# Minibinder variants against a Kordiimonas antitoxin domain protein

Target, an antitoxin Xre/MbcA/ParS toxin-binding domain-containing protein from Kordiimonas sp.: MNNSTKQTSTHASLLPPDPFRQKIVIELACTIMTKWQLKDYDQFKLTGLQNRFEFQMWKQKAFTVLTPDVYVRLTALVELNRLLKGASSSPEQTSIWLNTPNPVFDLESPLAYMLSHGLKGIQDVCKALYSDEQKYLHTTFLH

Starting binder, 78 residues: MSEEEIRRFARRLYALGFELLASLGVGFSREELYRIAIRVFESAIIDARAEGESEEVIRILEKMKEIAERALEEERRK

Predicted structure:
Amino acid sequence: MNNSTKQTSTHASLLPPDPFRQKIVIELACTIMTKWQLKDYDQFKLTGLQNRFEFQMWKQKAFTVLTPDVYVRLTALVELNRLLKGASSSPEQTSIWLNTPNPVFDLESPLAYMLSHGLKGIQDVCKALYSDEQKYLHTTFLH
Amino acid sequence: MSEEEIRRFARRLYALGFELLASLGVGFSREELYRIAIRVFESAIIDARAEGESEEVIRILEKMKEIAERALEEERRK
């Protein structure tokens, strides 16, 4: 139990997040979704917040406490960005990829798949990109 | 805490916070990371004041924000 090595770790999602980490994840996720050129409604749906008014307050930093579900979703979006950057695409190419029907997701676009499947959807898109990294260094999912 | 202790503590907390931000912010330029850090610390200051945190805590957060602001300014001069 006393493994007291200080590490920055993705496993932080297993503990209640401290407010500092929450703020970092919020700011990163918001910036990422803007760079991906997502519409406000799609950003709202990806966060898992319950209504648009709450989302607007959140975007204005007036609401800083996240439920575990919202926090894990935002963390998964940050991870997805890392994976997409590993695949070496411009923001424009990433936006196109997110909106292009893809056989891996039953001919839904990755974005539509994430919107319809919630957190699981985001995690599945990340998993597909992990598989691509393991098999090959080319950007097969981005073409 | 003395002013010197506050500065020393703020530097350590800034370094830990920025390390986490940078590790998660893959593909972001240094300028972008400094801008995000400033917003994070601004948000933390607002919350700390709203929650009635001690003046010591608020001063530490303000020093962390100042460190990020100087880093941004230095980055832009390159």

The site was mostly helical, with hydrophobic target residues F20, I24, L28 and I32 bordered by charged K23, E27, K35 and R82, and by a loop carrying K61. The binder met it with its first two helices, the loop between them and a little of the third helix. All structures and binding effects here are computed estimates, and none was measured.

## 1. V40A/S43Q

In the starting binder, the first working design, V40 lay against target F20, K23, I24 and E27, and S43 hydrogen-bonded to K23. Predicted affinity fell sharply with V40A/S43Q. Q43 reached the backbone of target K61 but lost the K23 hydrogen bond, while A40 no longer touched F20 or E27. Thinner central packing probably contributed.

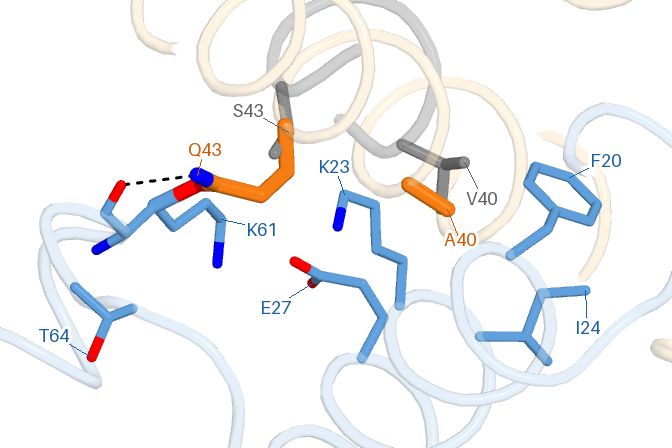
V40A/S43Q near target F20, K23, I24, E27 and K61, with old side chains gray, new ones orange and target residues blue. Each close-up shows one of several predicted models, with close polar atoms joined by dashes; some don't hold up in repeat predictions, and the text doesn't count them.

## 2. S43N/A44E

Binder S43 and A44 both contacted target K23. S43N/A44E did not appreciably alter predicted binding. N43 hydrogen-bonded to target E27 instead, and E44 formed a salt bridge with K23 and touched F20. The new interactions may only have offset the old hydrogen bond and the cost of shedding water.

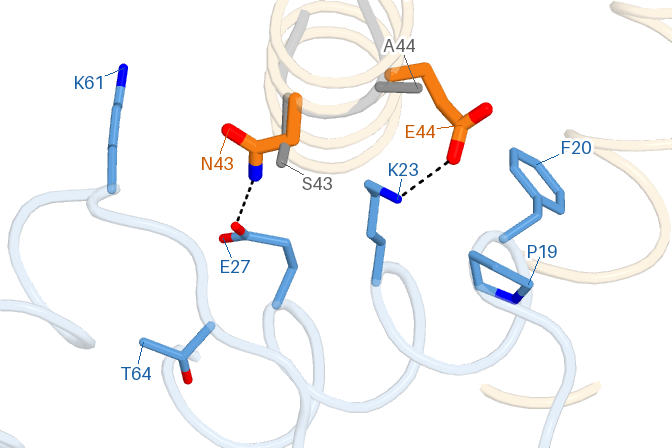
S43N/A44E beside target F20, K23 and E27.

## 3. G27R/F41L

Binder G27 grazed target K85, and F41 rested on F20. G27R/F41L was expected to lower affinity greatly. The variant could not be placed reliably on the target. Arginine may have strained the loop or repelled target R82 and K85, and leucine may have covered F20 poorly.

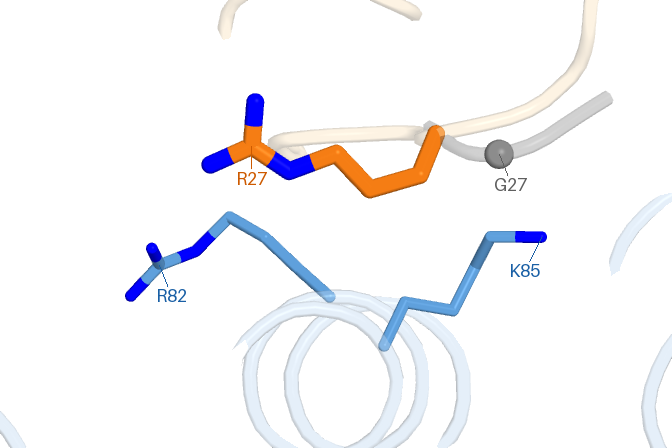
G27R beside target R82 and K85.

## 4. E32W/R39Y

Binder E32 and R39 formed salt bridges with target K35 and E27, respectively. Given E32W/R39Y, the variant was expected to fall far short of the working design. Its binding mode was uncertain. Both charges had given way to bulky rings, but the effect of each could not be separated.

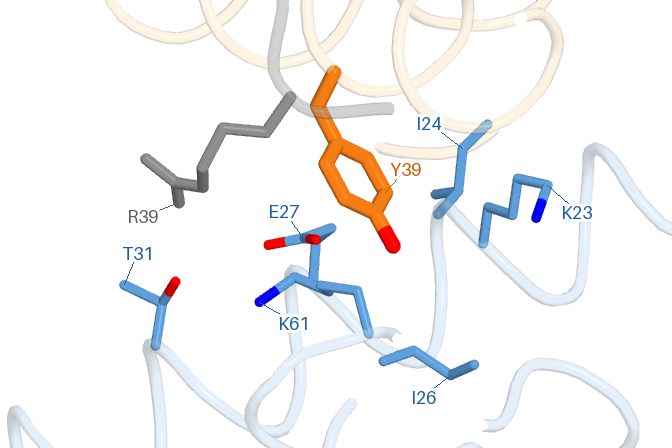
R39Y, laid onto the earlier design's pose, near target K23, E27, T31 and K61.

## 5. L20F/R39E

Binder L20 contacted target R21 and I24, while R39 paired with E27. Computed affinity dropped steeply with L20F/R39E. The binder shifted, its new phenylalanine also reaching target V25. E39 paired with target K61 but sat near the like-charged E27, so repulsion or the larger ring may have displaced the binder.

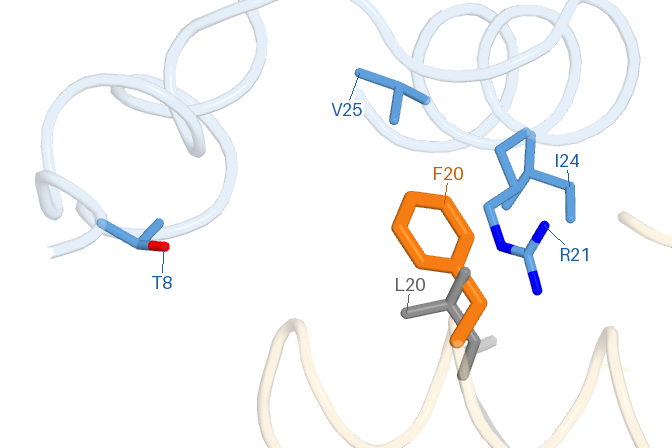
L20F near target R21, I24 and V25.

## 6. V26D/D47I

Binder V26 lay on target R82, with its backbone hydrogen-bonded to N81; D47 paired with K23 and touched T64. In the model, V26D/D47I greatly reduced binding. D26 still touched R82, but I47 made no stable contact. The binder moved and lost the N81 bond and its contacts with K23 from S43, A44 and position 47, which likely explained much of the decline.

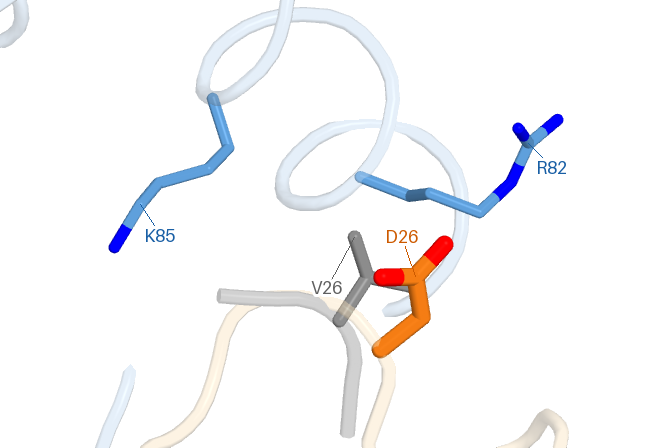
V26D beside target R82 and K85.

## 7. L24I/R39G

Binder L24 brushed target I24, L28 and V78, and R39 paired with E27. L24I/R39G was expected to weaken binding considerably. The new isoleucine settled on target L28 and V78, while G39 gave up the salt bridge. The binder shifted, separating its L21 from target L28 and its V26 from R82. Isoleucine's branching near the backbone may have disturbed this packing.

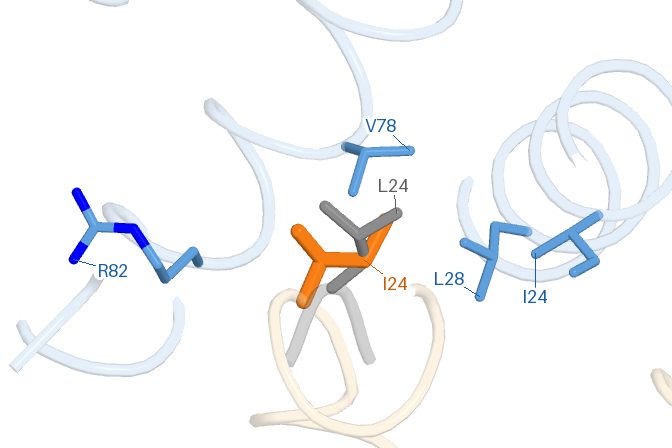
L24I among target I24, L28, V78 and R82.

## 8. L24Y/V26E

Binder L24 lay lightly against target I24, L28 and V78, and V26 contacted N81 and R82. With L24Y/V26E, the variant was predicted to bind less well than the working design. Y24 met target L28 and V78, and E26 stayed on R82, but the binder moved and the N81 hydrogen bond disappeared. The ring may have needed more room than was available.

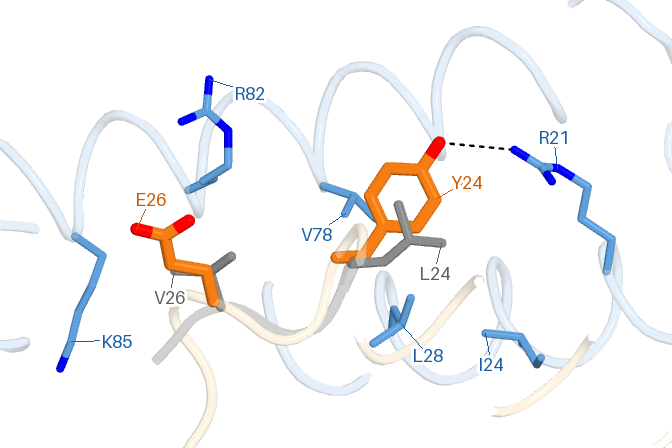
L24Y/V26E near target L28, V78, R82 and K85.

## 9. L21A/L24M

Binder L21 covered target I24 and L28, next to the more loosely engaged L24. Predicted affinity went down with L21A/L24M. M24 contacted target I24, V25 and L28, whereas A21 had no lasting contact. Methionine apparently did not make up for the missing leucine.

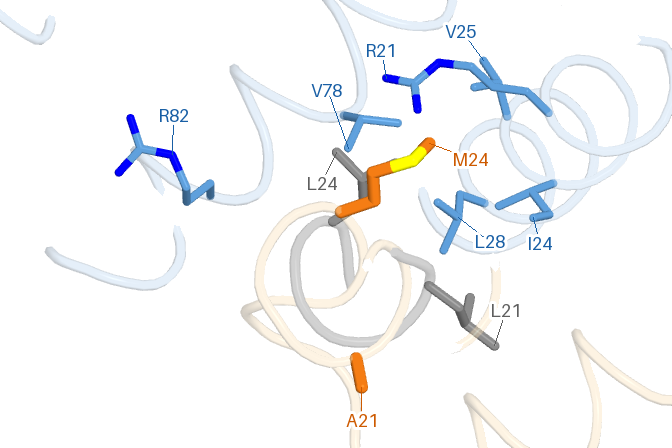
L21A/L24M near target I24, V25 and L28.

## 10. E32D/F41Y

Binder E32 paired with target K35, and F41 lay on F20. E32D/F41Y left modelled binding about the same. D32 kept the salt bridge and Y41 kept the F20 contact, suggesting that charge and aromatic character mattered more than the exact side chains.

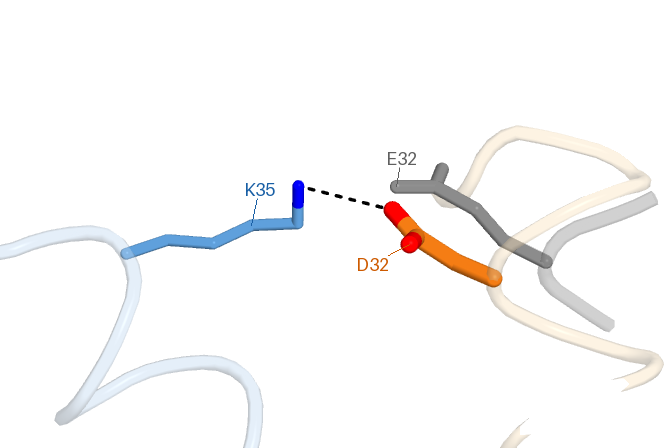
E32D beside target K35.

## 11. F9T/R39G

Binder F9 had no stable target contact, and R39 paired with E27. F9T/R39G was expected to raise affinity, and became the working design. T9 also stayed off the target, and G39 only skimmed E27 and K61. Binder E42 now met target K61, S43 hydrogen-bonded to the K61 backbone, and L24 settled on I24.

Removing arginine may have let the second helix approach the positive K61, so the E27 salt bridge appeared dispensable. Variant 7 shared R39G, which pointed to L24I as its liability, although an indirect benefit from F9T could not be excluded.

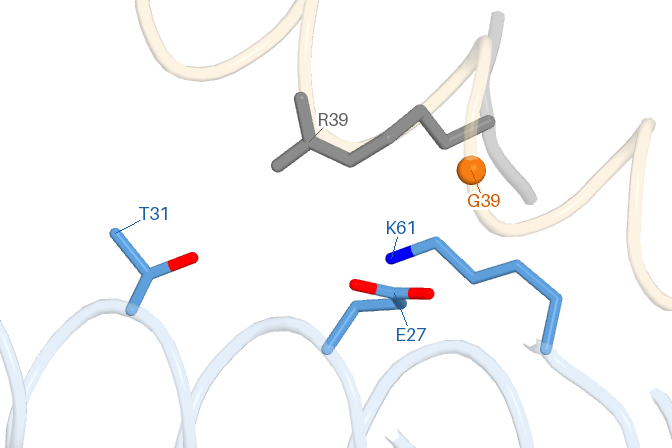
R39G near target E27, T31 and K61.

## 12. L24D/A44D

In the new working design, binder L24 contacted target I24, and A44 touched K23. Given L24D/A44D, binding was expected to be far weaker. No dependable complex emerged. Since an acid at binder position 44 had been tolerated in variant 2, the likelier problem was D24's charge against a hydrophobic patch.

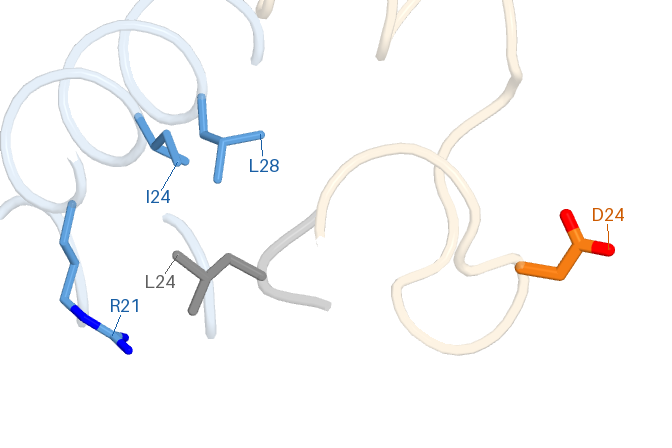
L24D, laid onto the earlier design's pose, near target R21, I24 and L28.

## 13. L24Q/F41Y

Binder L24 and F41 rested on target I24 and F20, respectively. Computed affinity declined sharply with L24Q/F41Y. The binder's placement was again uncertain. F41Y had been tolerated in variant 10, on the starting design, so the polar Q24 was the stronger suspect.

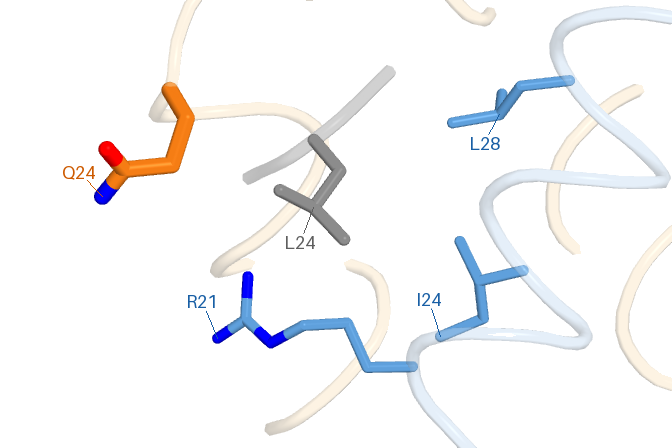
L24Q, laid onto the earlier design's pose, near target R21, I24 and L28.

## 14. L16E/A44V

Binder L16 had no lasting target contact, and A44 touched K23. L16E/A44V boosted predicted binding, and both replacements joined the working design. V44 reached target L15 and F20 as well as K23, and binder L24 gained a contact with R21. E16 remained out of steady contact, making valine's added hydrophobic packing the likelier cause, though it was not tested alone.

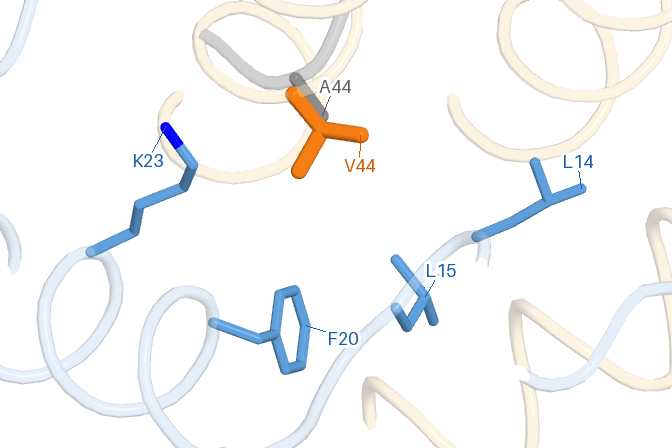
A44V, with the old binder laid onto the new pose, near target L14, L15, F20 and K23.

## 15. M1A/D47W

Binder M1 made no stable target contact, while D47 paired with K23. M1A/D47W was expected to lower affinity substantially. A1 stayed clear, and W47 lay on target P19 and K23 without the salt bridge. Binder L20 also lost contact with target F20, and L24 with I24. As in variant 6, hydrophobic bulk seemed a poor substitute for the acid.

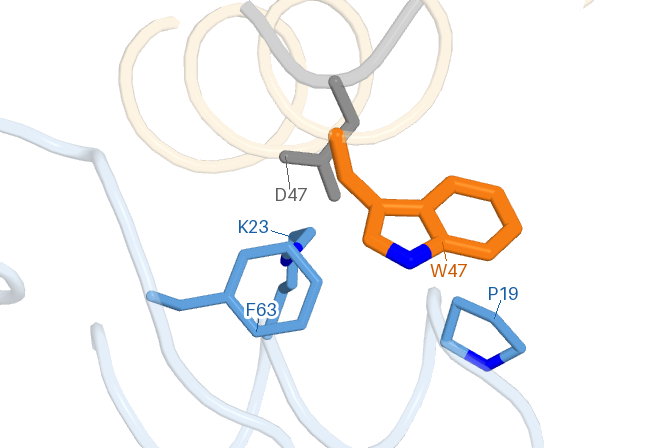
D47W near target P19, K23 and F63.

## 16. F41L/S43K

Binder F41 lay on target F20; S43 hydrogen-bonded to K23 and the K61 backbone and touched F63. With F41L/S43K, the variant was predicted to trail the working design by a wide margin. L41 lost F20. K43 paired with target E27 but made neither hydrogen bond, and binder E42 left K61. The new salt bridge apparently could not offset these losses.

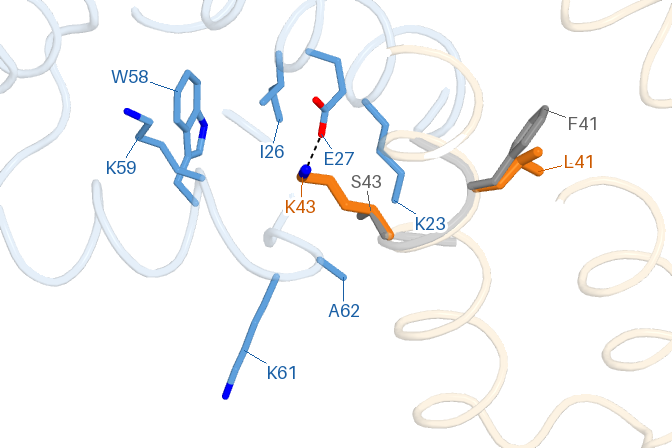
F41L/S43K, with target K23, E27, K61 and A62.

## 17. F28Q/E32M

Binder F28 covered target L28, T31 and I32, and E32 paired with K35. Predicted affinity fell heavily with F28Q/E32M. The variant had no well-defined position on the target. Removing an aromatic contact and the neighboring salt bridge probably left this end of the interface unanchored.

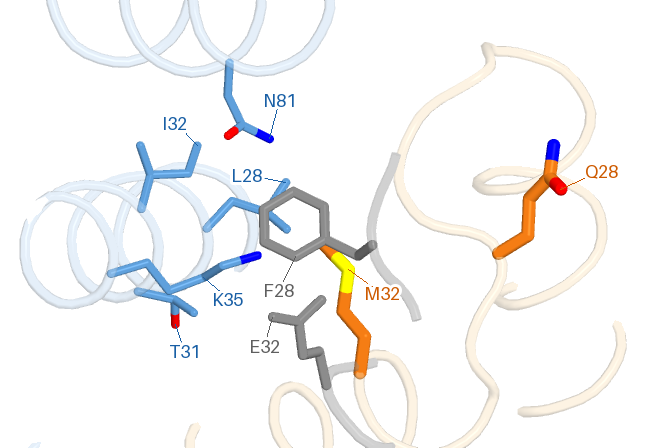
F28Q/E32M, laid onto the earlier design's pose, near target L28, T31, I32 and K35.

## Final design

The best design was variant 14, carrying F9T/L16E/R39G/A44V. It had a confidently modelled interface and was predicted to bind far better than the starting binder.

Final sequence: MSEEEIRRTARRLYAEGFELLASLGVGFSREELYRIAIGVFESVIIDARAEGESEEVIRILEKMKEIAERALEEERRK

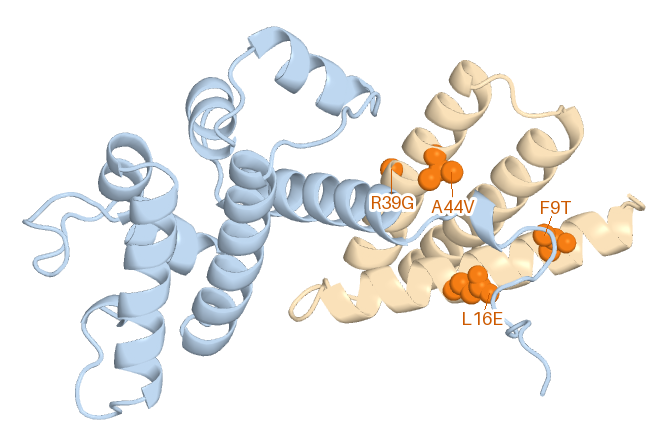
The final complex, with the target pale blue, the binder pale orange and side chains differing from the start as orange spheres.

## What the predictions favored

Replacements came in pairs, so preferences at single positions remained inferences. The predictions favored hydrophobic coverage of target L15, F20, I24, L28 and I32 by binder L20, L21, L24, F28, I36, V40 and V44, with an aromatic residue at 41 and V26 against target R82. Every variant that replaced binder L24 fared worse, and polar residues there accompanied the loss of a defined complex.

At the edges, they favored acids at binder positions 32 and 47, facing target K35 and K23. Serine at 43 suited the space between target K23 and K61, and glycine at 39 accompanied a closer approach to K61.

They disfavored shrinking binder L21, V40 or F41, putting acids at 26, and trading the acids at 32 or 47 for hydrophobic side chains. A new salt bridge alone was no sign of improvement: the variants that gained one at binder position 39, 43 or 44 at best matched the working design in predicted binding.